A binder for this MarR family winged helix-turn-helix transcriptional regulator from Caulobacteraceae faced a mixed chemical problem. The site combined nonpolar side chains on β-strands with acidic and basic residues on the neighbouring loops and helices. Covering the nonpolar patch meant also accommodating the charges and backbone groups around it.

Target sequence: MVKRTPPKVESQSVDALYKRPGFMLRRAHQISVSLFMEQAVSFGVTTTQYGVLVILRCYDNLDQIGLSKKVGLDRSTTGLVIKKLEADGLVVRIEDPADRRRKIIVLTARGERKLEEMRPAAARAQDIALSAFTPDEADQFLLLLGKFVDTFNGVTRAPIIVDGEDV

Starting design, a 65-residue minibinder: QTRAERKIAIMRALLRQAREGKGEPEILADAAWLQYQLVKKLDPEKAQEAKEIYEEILRVLAKRQ

Co-folded model of the target and the binder:
Amino acid sequence: MVKRTPPKVESQSVDALYKRPGFMLRRAHQISVSLFMEQAVSFGVTTTQYGVLVILRCYDNLDQIGLSKKVGLDRSTTGLVIKKLEADGLVVRIEDPADRRRKIIVLTARGERKLEEMRPAAARAQDIALSAFTPDEADQFLLLLGKFVDTFNGVTRAPIIVDGEDV
Amino acid sequence: QTRAERKIAIMRALLRQAREGKGEPEILADAAWLQYQLVKKLDPEKAQEAKEIYEEILRVLAKRQ
Repeated sequence: MVKRTPPKVESQSVDALYKRPGFMLRRAHQISVSLFMEQAVSFGVTTTQYGVLVILRCYDNLDQIGLSKKVGLDRSTTGLVIKKLEADGLVVRIEDPADRRRKIIVLTARGERKLEEMRPAAARAQDIALSAFTPDEADQFLLLLGKFVDTFNGVTRAPIIVDGEDV
Repeated sequence: QTRAERKIAIMRALLRQAREGKGEPEILADAAWLQYQLVKKLDPEKAQEAKEIYEEILRVLAKRQ
């Protein structure tokens, strides 16, 4: 038996709203944050703060502007995150060895320990999120999500900029 | 410049900041410790240089008490 929803009713119904990509993406983000925090709440670090710490483990030459571009946050929000992480002793701002007028953000040993302690919780959150899928479905889900993000990265006010092309 | 050389440059910047009386001593020492450990892993031949910088940072910070 084939069920057909009239186009006008479908576009204006609650069922049509729930199937719009924009609505689904907002819900998926909320769910992703909840799954991460369920595993990681005891560490006192938000998903955004965790992402910044991961970037700073990978890059040791970023100022606030460079960090904002790597994490995909606006500069004002990035500044607030840096201030909080610095207050918690997880990062420190120092003069850039190559240009003393510039400040770079570097990880502390406490920040590195926080990331290492969170590693199992972050891994569990990822496993739980992907447990909705078979291995092939999970691969396809991540491929398609990556394609969407990569295709439209430039339309946001805070695009992610990867080294080499935009430095 | 290799990863290890960059981390040594960061350690020298930490030392300079310590000498200028800037930053919280415990935080600077903690950052320096991490950089030193990373240099040891990346390039064992530079470990002694990194150790000497780390120890100088600690000496400078101890004088600021």

All structures and changes in binding described here were computed predictions, and none was measured.

The starting design used two helices. On the first, Ile10, Leu14 and Gln17 lay against the target's Ile94, while Arg6 and Lys7 paired with the target's Asp60. On the second, Asp30 and Leu34 met the target's Leu107–Glu112 stretch, where a strand leads into a helix, and Glu26 formed a salt bridge with the target's Arg110.

## Variant 1: L34G

For the L34G variant, binding to the target probably deteriorated. Leu34, on the binder's second helix, had rested against the target's Leu107, Thr108, Ala109 and Glu112, whereas glycine only grazed Ala109. The salt bridge from the binder's Glu26 also disappeared. Removing the side chain presumably left this surface uncovered, and glycine may have loosened the helix as well. The starting design was kept.

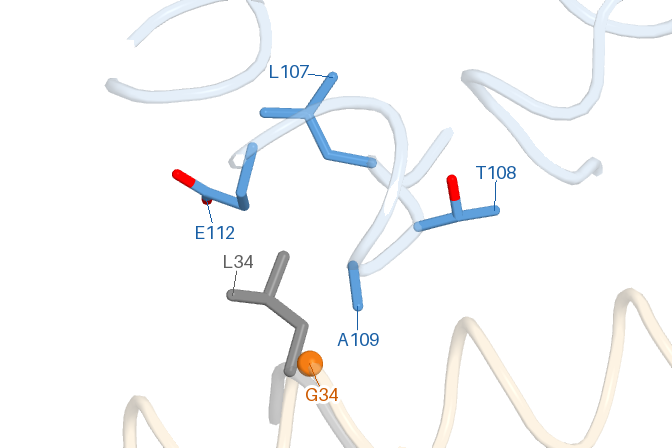
The L34G change beside target Leu107, Thr108, Ala109 and Glu112, with the old side chain in gray, the new one in orange and target residues in blue. In every panel, a dashed line is a polar contact in that particular model; the description keeps to bonds found in a majority of the models.

## Variant 2: E26D/D30N

The paired change E26D/D30N was predicted to weaken binding relative to the best design so far. Aspartate at binder position 26, one methylene shorter than glutamate, no longer reached the target's Arg110. Asn30 kept the hydrogen bonds to the backbone of target Ala109 and Arg110 but lost the one to Thr108. Either loss could have mattered, and neither change was retained.

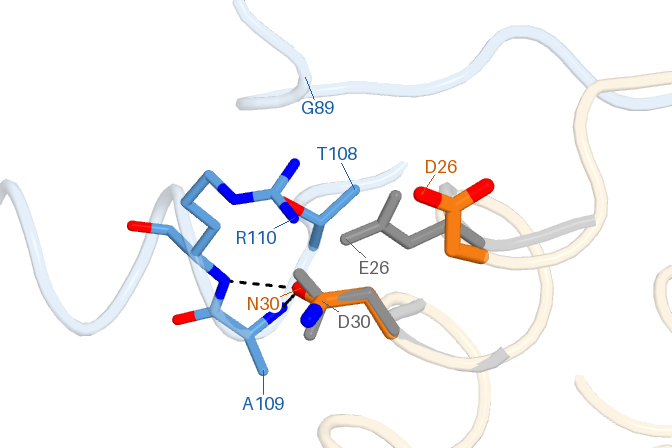
The E26D/D30N changes near target Thr108, Ala109 and Arg110.

## Variant 3: D30A/L34Y

With D30A/L34Y, predicted binding became much worse. The binder's Asp30 had hydrogen-bonded to target Thr108 and to the backbone at the start of a target helix, where exposed amide groups suit a carboxylate. Alanine preserved only the backbone-to-backbone bond with Ala109. Tyr34 touched the same target residues as leucine had, while the binder's Glu26 and Ala31 lost contacts. The missing hydrogen bonds were a plausible cause, although tyrosine's bulk could not be excluded. Both changes were dropped.

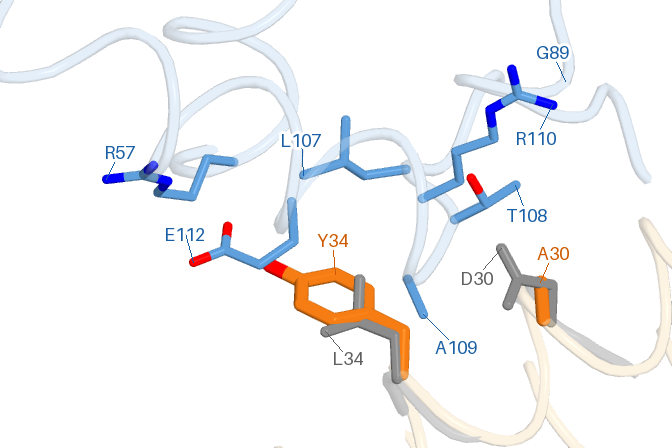
The D30A/L34Y changes with target Leu107, Thr108, Ala109, Arg110 and Glu112.

## Variant 4: W33E/L38W

Relative to the best design so far, W33E/L38W made the predicted interaction stronger. Binder position 33 only brushed the target's Ala109, whether as tryptophan or glutamate. Farther along the second helix, Leu38 had made no lasting contact, but Trp38 reached the target's Arg57. The binder's Arg3 also gained a hydrogen bond to the backbone of that arginine, while Ala31 eased away from target Thr108.

An indole offers a broad, electron-rich face that suits arginine, so Trp38 was the likelier contributor, though it was never tested alone. Both changes were carried forward.

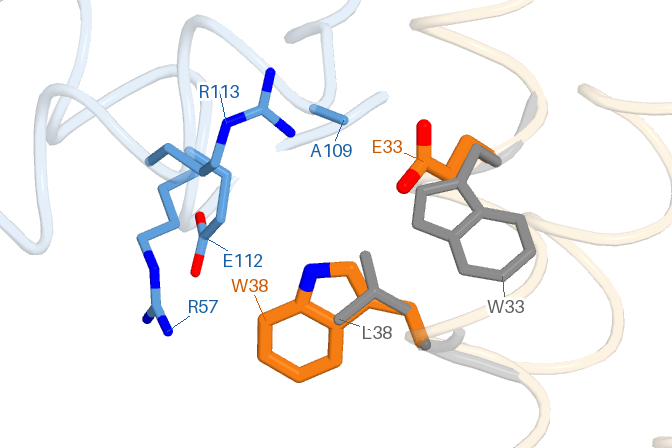
The W33E/L38W changes near target Arg57, Ala109, Glu112 and Arg113.

## Variant 5: R16Q/L28I

For R16Q/L28I, the computed verdict was much worse binding. Arg16, on the binder's first helix, had formed a salt bridge with the target's Glu95 and lain against Arg100 despite their like charges. Glutamine gave up the bridge and scarcely reached Arg100. On the second helix, Ile28 lost leucine's faint contact with target Val92.

Elsewhere, the binder's Ile10 left target Ile94, and new contacts from the binder's Arg3 and Ala31 evidently did not compensate. Lost charge pairing or a β-branched residue disturbing the helix could each have contributed. The pair was discarded.

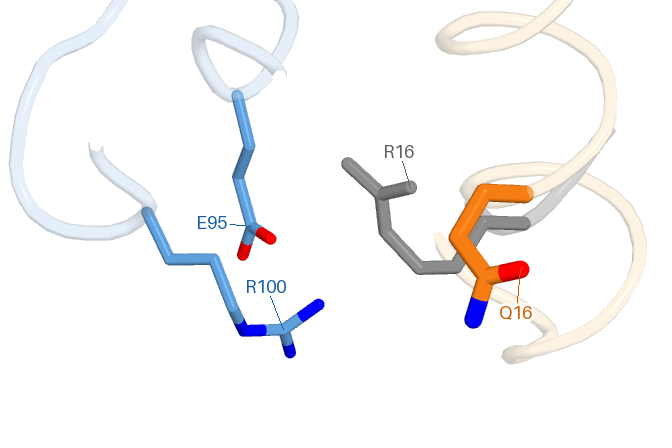
The R16Q change beside target Glu95 and Arg100.

## Variant 6: Q17V/A31I

Compared with the best design so far, Q17V/A31I greatly weakened the predicted association, and no reliable bound arrangement emerged. The binder's Gln17 had lain on target Ile94 and hydrogen-bonded to the backbone of Glu95, a bond that a valine side chain cannot make. The binder's Ala31 had sat just within reach of target Val92, Leu107, Thr108 and Ala109, where isoleucine may have been too large. Without a dependable structure, both explanations remained conjecture. Neither change was kept.

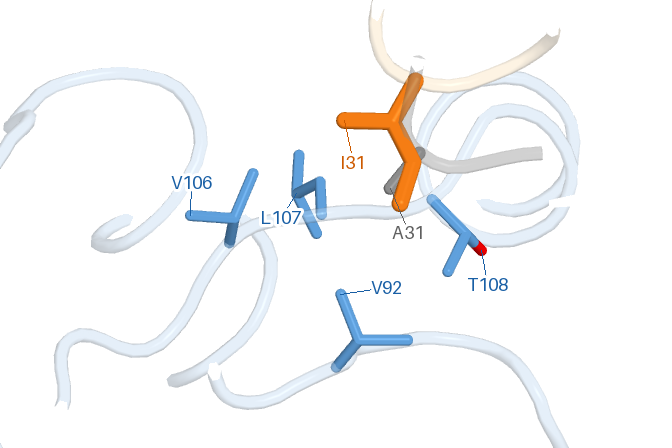
The A31I change facing target Val92, Val106, Leu107 and Thr108.

## Variant 7: R6L/E26D

For the R6L/E26D variant, binding probably stayed about the same. The binder's Arg6 had formed salt bridges with target Asp60 and Asp96, while sitting close to the like-charged Arg102. Leucine simply packed against target Asp60 and Asn61. Asp26 again failed to reach target Arg110, and the binder's Ile10 lost its contact with Ile94.

These salt bridges therefore seemed dispensable here, perhaps because exposed ion pairs compete with water, and because the binder's Arg3 now paired with Asp60. The W33E/L38W design remained the best so far.

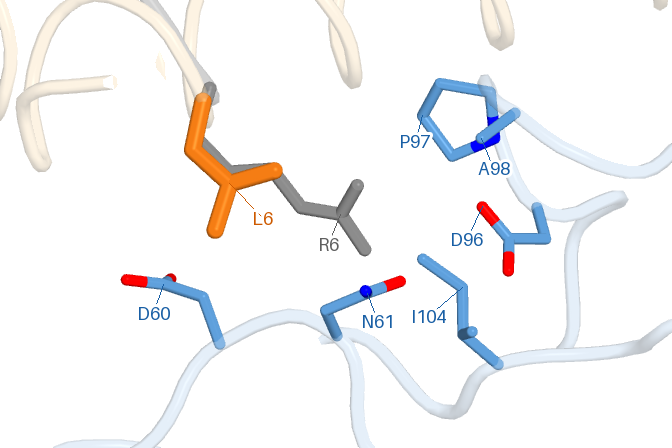
The R6L change near target Asp60, Asn61 and Asp96.

## Variant 8: E26I/L34T

The combination E26I/L34T was predicted to weaken binding sharply. The binder's Ile26 made no stable contact in place of the bridge to target Arg110. Thr34 hydrogen-bonded to the backbone of target Ala109 and touched Glu112, but gave up leucine's packing on Leu107 and Thr108. The binder's Asp30 also lost its hydrogen bond to Thr108.

The binder's Arg3 and Lys7 gained contacts with target Asp60, and Trp38 hydrogen-bonded to Glu112, without rescuing the variant. Since the Glu26 bridge had just appeared expendable, suspicion fell on the poorer fit around Thr108, or on adding two β-branched residues to one helix. Both changes were set aside.

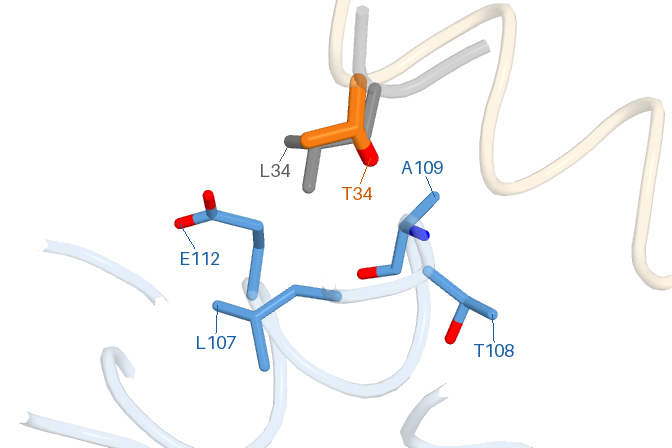
The L34T change with target Leu107, Thr108, Ala109 and Glu112.

## Variant 9: L34N

When it came to L34N, predicted binding got better. Like leucine, asparagine at binder position 34 packed against target Thr108, Ala109 and Glu112, but it exchanged packing on Leu107 for a hydrogen bond to that residue's backbone. Asparagine is close to leucine in shape, and its amide apparently satisfied a polar group that a hydrocarbon could only cover.

The binder's Arg3, Lys7 and Trp38 gained the same contacts as in the preceding variant, so those alone were unlikely to explain the improvement. L34N joined W33E/L38W in the best design so far.

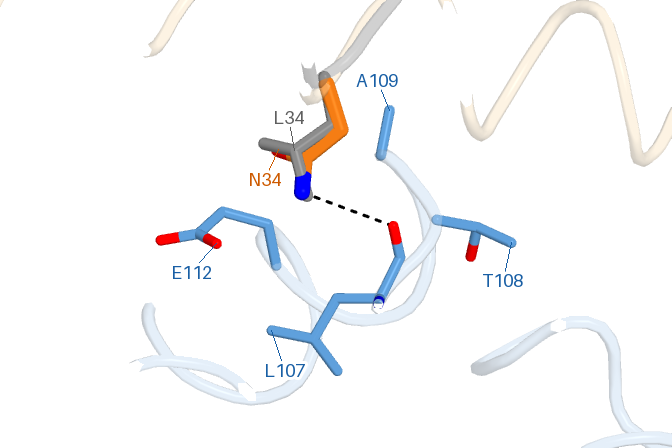
The L34N change with target Leu107, Thr108, Ala109 and Glu112.

## Variant 10: A13F/E33P

Relative to the best design so far, A13F/E33P made the modelled interaction much weaker. The binder's Ala13 had packed on target Pro97, and phenylalanine extended to Glu95 and Arg100 as well. Pro33 lost the contact that glutamate had come to make with target Ala109.

The binder shifted on the target, forming some new contacts while its Arg3, Arg6 and Ala9 lost their respective holds on the Arg57 backbone, Asp60 and Pro97. The ring may have wedged the partners apart, or proline, which lacks an amide hydrogen, may have distorted the second helix. Neither change went forward.

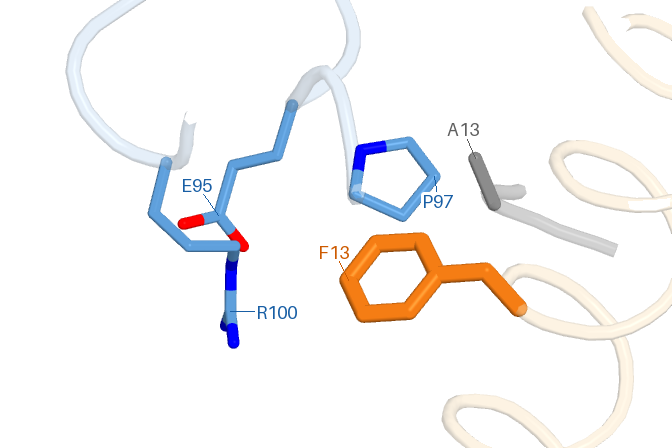
The A13F change beside target Glu95, Pro97 and Arg100.

## Variant 11: D30N

For D30N alone, the computed verdict was no appreciable difference. The binder's Asn30 reproduced aspartate's contacts with target Thr108, Ala109 and Arg110, this time including the hydrogen bond to Thr108. Hydrogen-bonding geometry thus seemed more important than negative charge. The earlier decline with E26D/D30N may have depended on that combination or on the different surrounding sequence. Asp30 was retained.

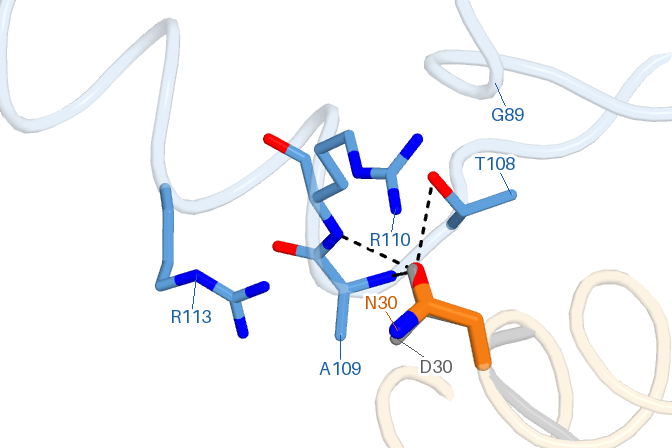
The D30N change near target Thr108, Ala109 and Arg110.

## Variant 12: R16A/A31I

Against the best design so far, R16A/A31I greatly weakened the predicted association and left no credible binding pose. In that design, the binder's Arg16 lay against target Arg100 but no longer bridged to Glu95. Alanine removed most of this side chain, while isoleucine again added bulk at binder position 31, facing target Val92 and Thr108. Two similar collapses involving Ile31 suggested crowding, although each came with another change. The variant was not adopted.

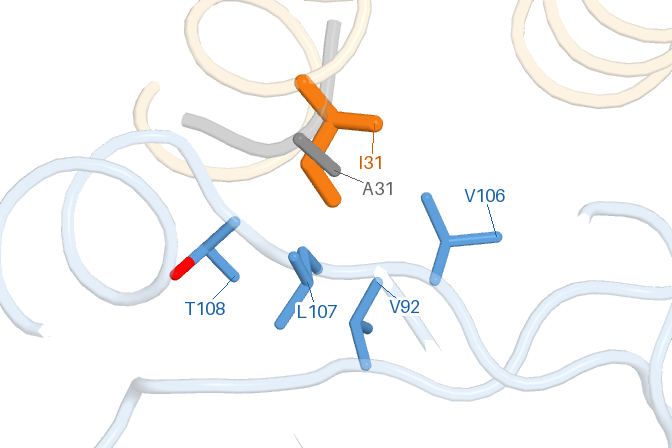
The A31I change facing target Val92, Val106, Leu107 and Thr108.

## Variant 13: Q17H

For the Q17H variant, binding probably persisted essentially unchanged. The binder's His17 still packed on target Ile94 but lost glutamine's packing and backbone hydrogen bond at Glu95. The binder's Ile10 withdrew from target Ile94 and Ile104, while its Ala31 and Gln35 gained contacts with Thr108 and Val106, respectively. The hydrogen bond was apparently not essential, or these gains offset its loss. Gln17 stayed.

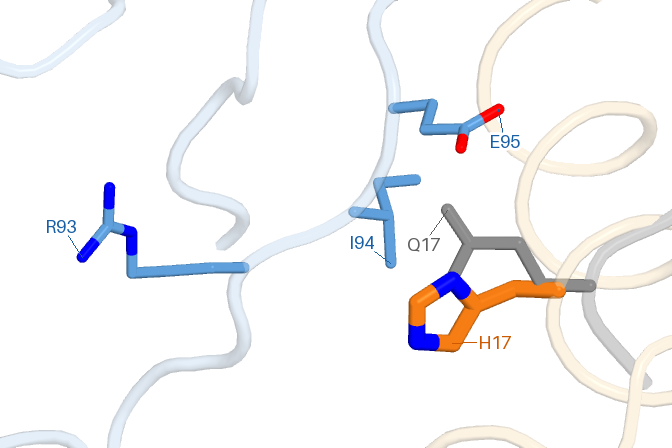
The Q17H change beside target Arg93, Ile94 and Glu95.

## Variant 14: L14W/Q17R

The pair L14W/Q17R was predicted to weaken binding severely, with no trustworthy placement of the binder. Its Leu14 and Gln17, one helical turn apart, had both rested on the target's Ile94. Enlarging both may have overfilled the space above the strand, and arginine also brought a charge toward a nonpolar patch. The two effects could not be separated, and both changes were dropped.

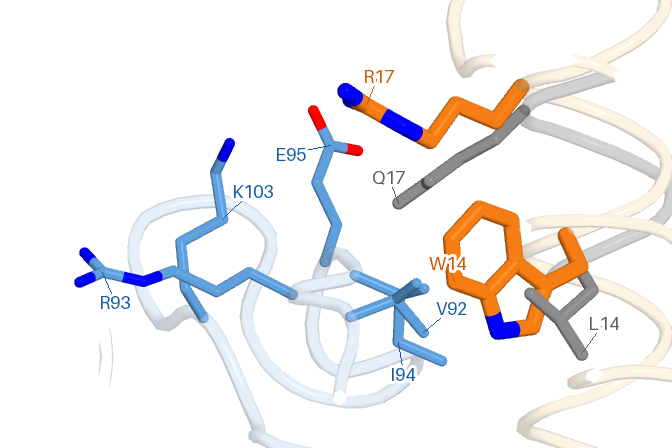
The L14W/Q17R changes near target Val92, Arg93, Ile94 and Glu95.

## Variant 15: Q17M/A31V

With Q17M/A31V, predicted binding got worse. The binder's Met17 kept the packing on target Ile94 and Glu95 but lacked the backbone hydrogen bond. Val31 pressed on target Val92, Val106 and Thr108, where alanine had made little contact, and the binder's Ile10 lost its hold on Val106. Because histidine had shed the same hydrogen bond without evident cost, crowding by valine was the more plausible explanation, though unproven. The pair was not kept.

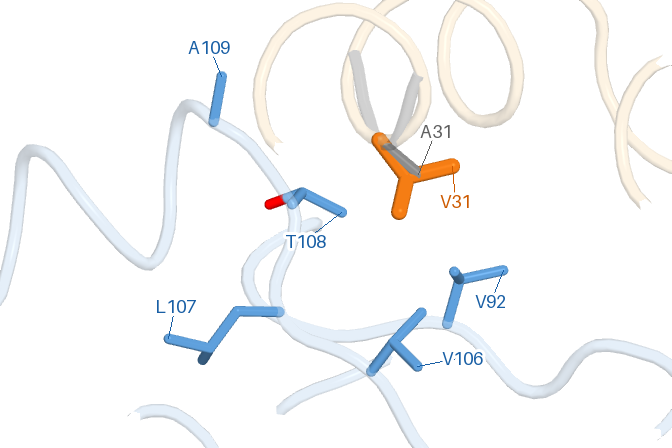
The A31V change with target Val92, Val106, Leu107, Thr108 and Ala109.

## Variant 16: A31K

Relative to the best design so far, A31K made the predicted interaction much weaker, and no convincing complex was obtained. This variant isolated binder position 31, where alanine had lightly touched target Val92, Leu107, Thr108 and Ala109. Lysine probably could neither fit this close approach nor keep its charge hydrated there. Every variant that enlarged this residue had fared worse, consistent with a shortage of room. Ala31 was retained.

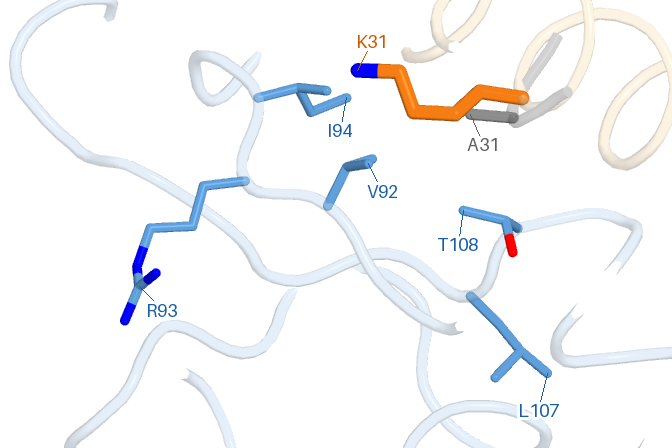
The A31K change near target Val92, Ile94, Leu107 and Thr108.

## The resulting design

The best design overall was variant 9, carrying W33E/L34N/L38W. It was predicted to bind far better than the starting design, and its interface was modelled with confidence.

Final sequence: QTRAERKIAIMRALLRQAREGKGEPEILADAAENQYQWVKKLDPEKAQEAKEIYEEILRVLAKRQ

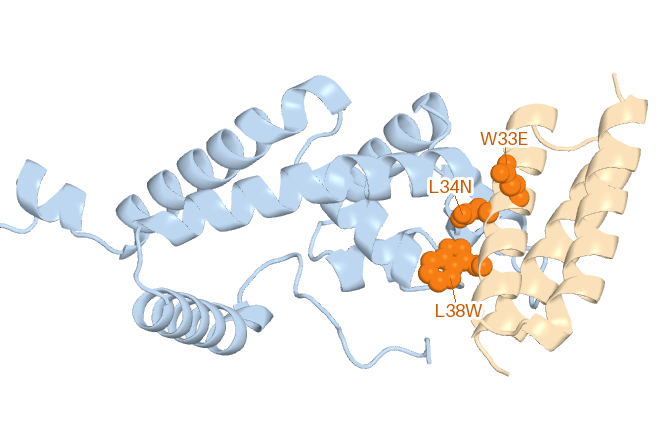
The final complex, with the target in pale blue, the binder in pale orange and the side chains that differed from the start as orange spheres.

## What the target asked of a binder

The predictions favored a nonpolar centre, with the binder's Ile10, Leu14 and Ile27 covering the target's strands around Val92, Ile94, Ile104 and Val106, and its Ala9 and Ala13 resting on Pro97. Binder position 17 accepted glutamine or histidine over target Ile94. Basic residues near the binder's N-terminus complemented target Asp60, although individual salt bridges, such as those from binder positions 6 and 26, appeared expendable.

On the second helix, the predictions favored compact hydrogen-bonding side chains directed at the target's backbone from Leu107 to Arg110: aspartate or asparagine at position 30, and asparagine at 34. Tryptophan at 38, introduced together with Glu33, extended the interface to target Arg57 and Glu112.

They argued most consistently against anything larger than alanine at binder position 31, and also against glycine at 34. Evidence from paired changes further cautioned against bulky residues at 13 and 14, shortening Arg16, alanine at 30, threonine or tyrosine at 34, and proline within the second helix.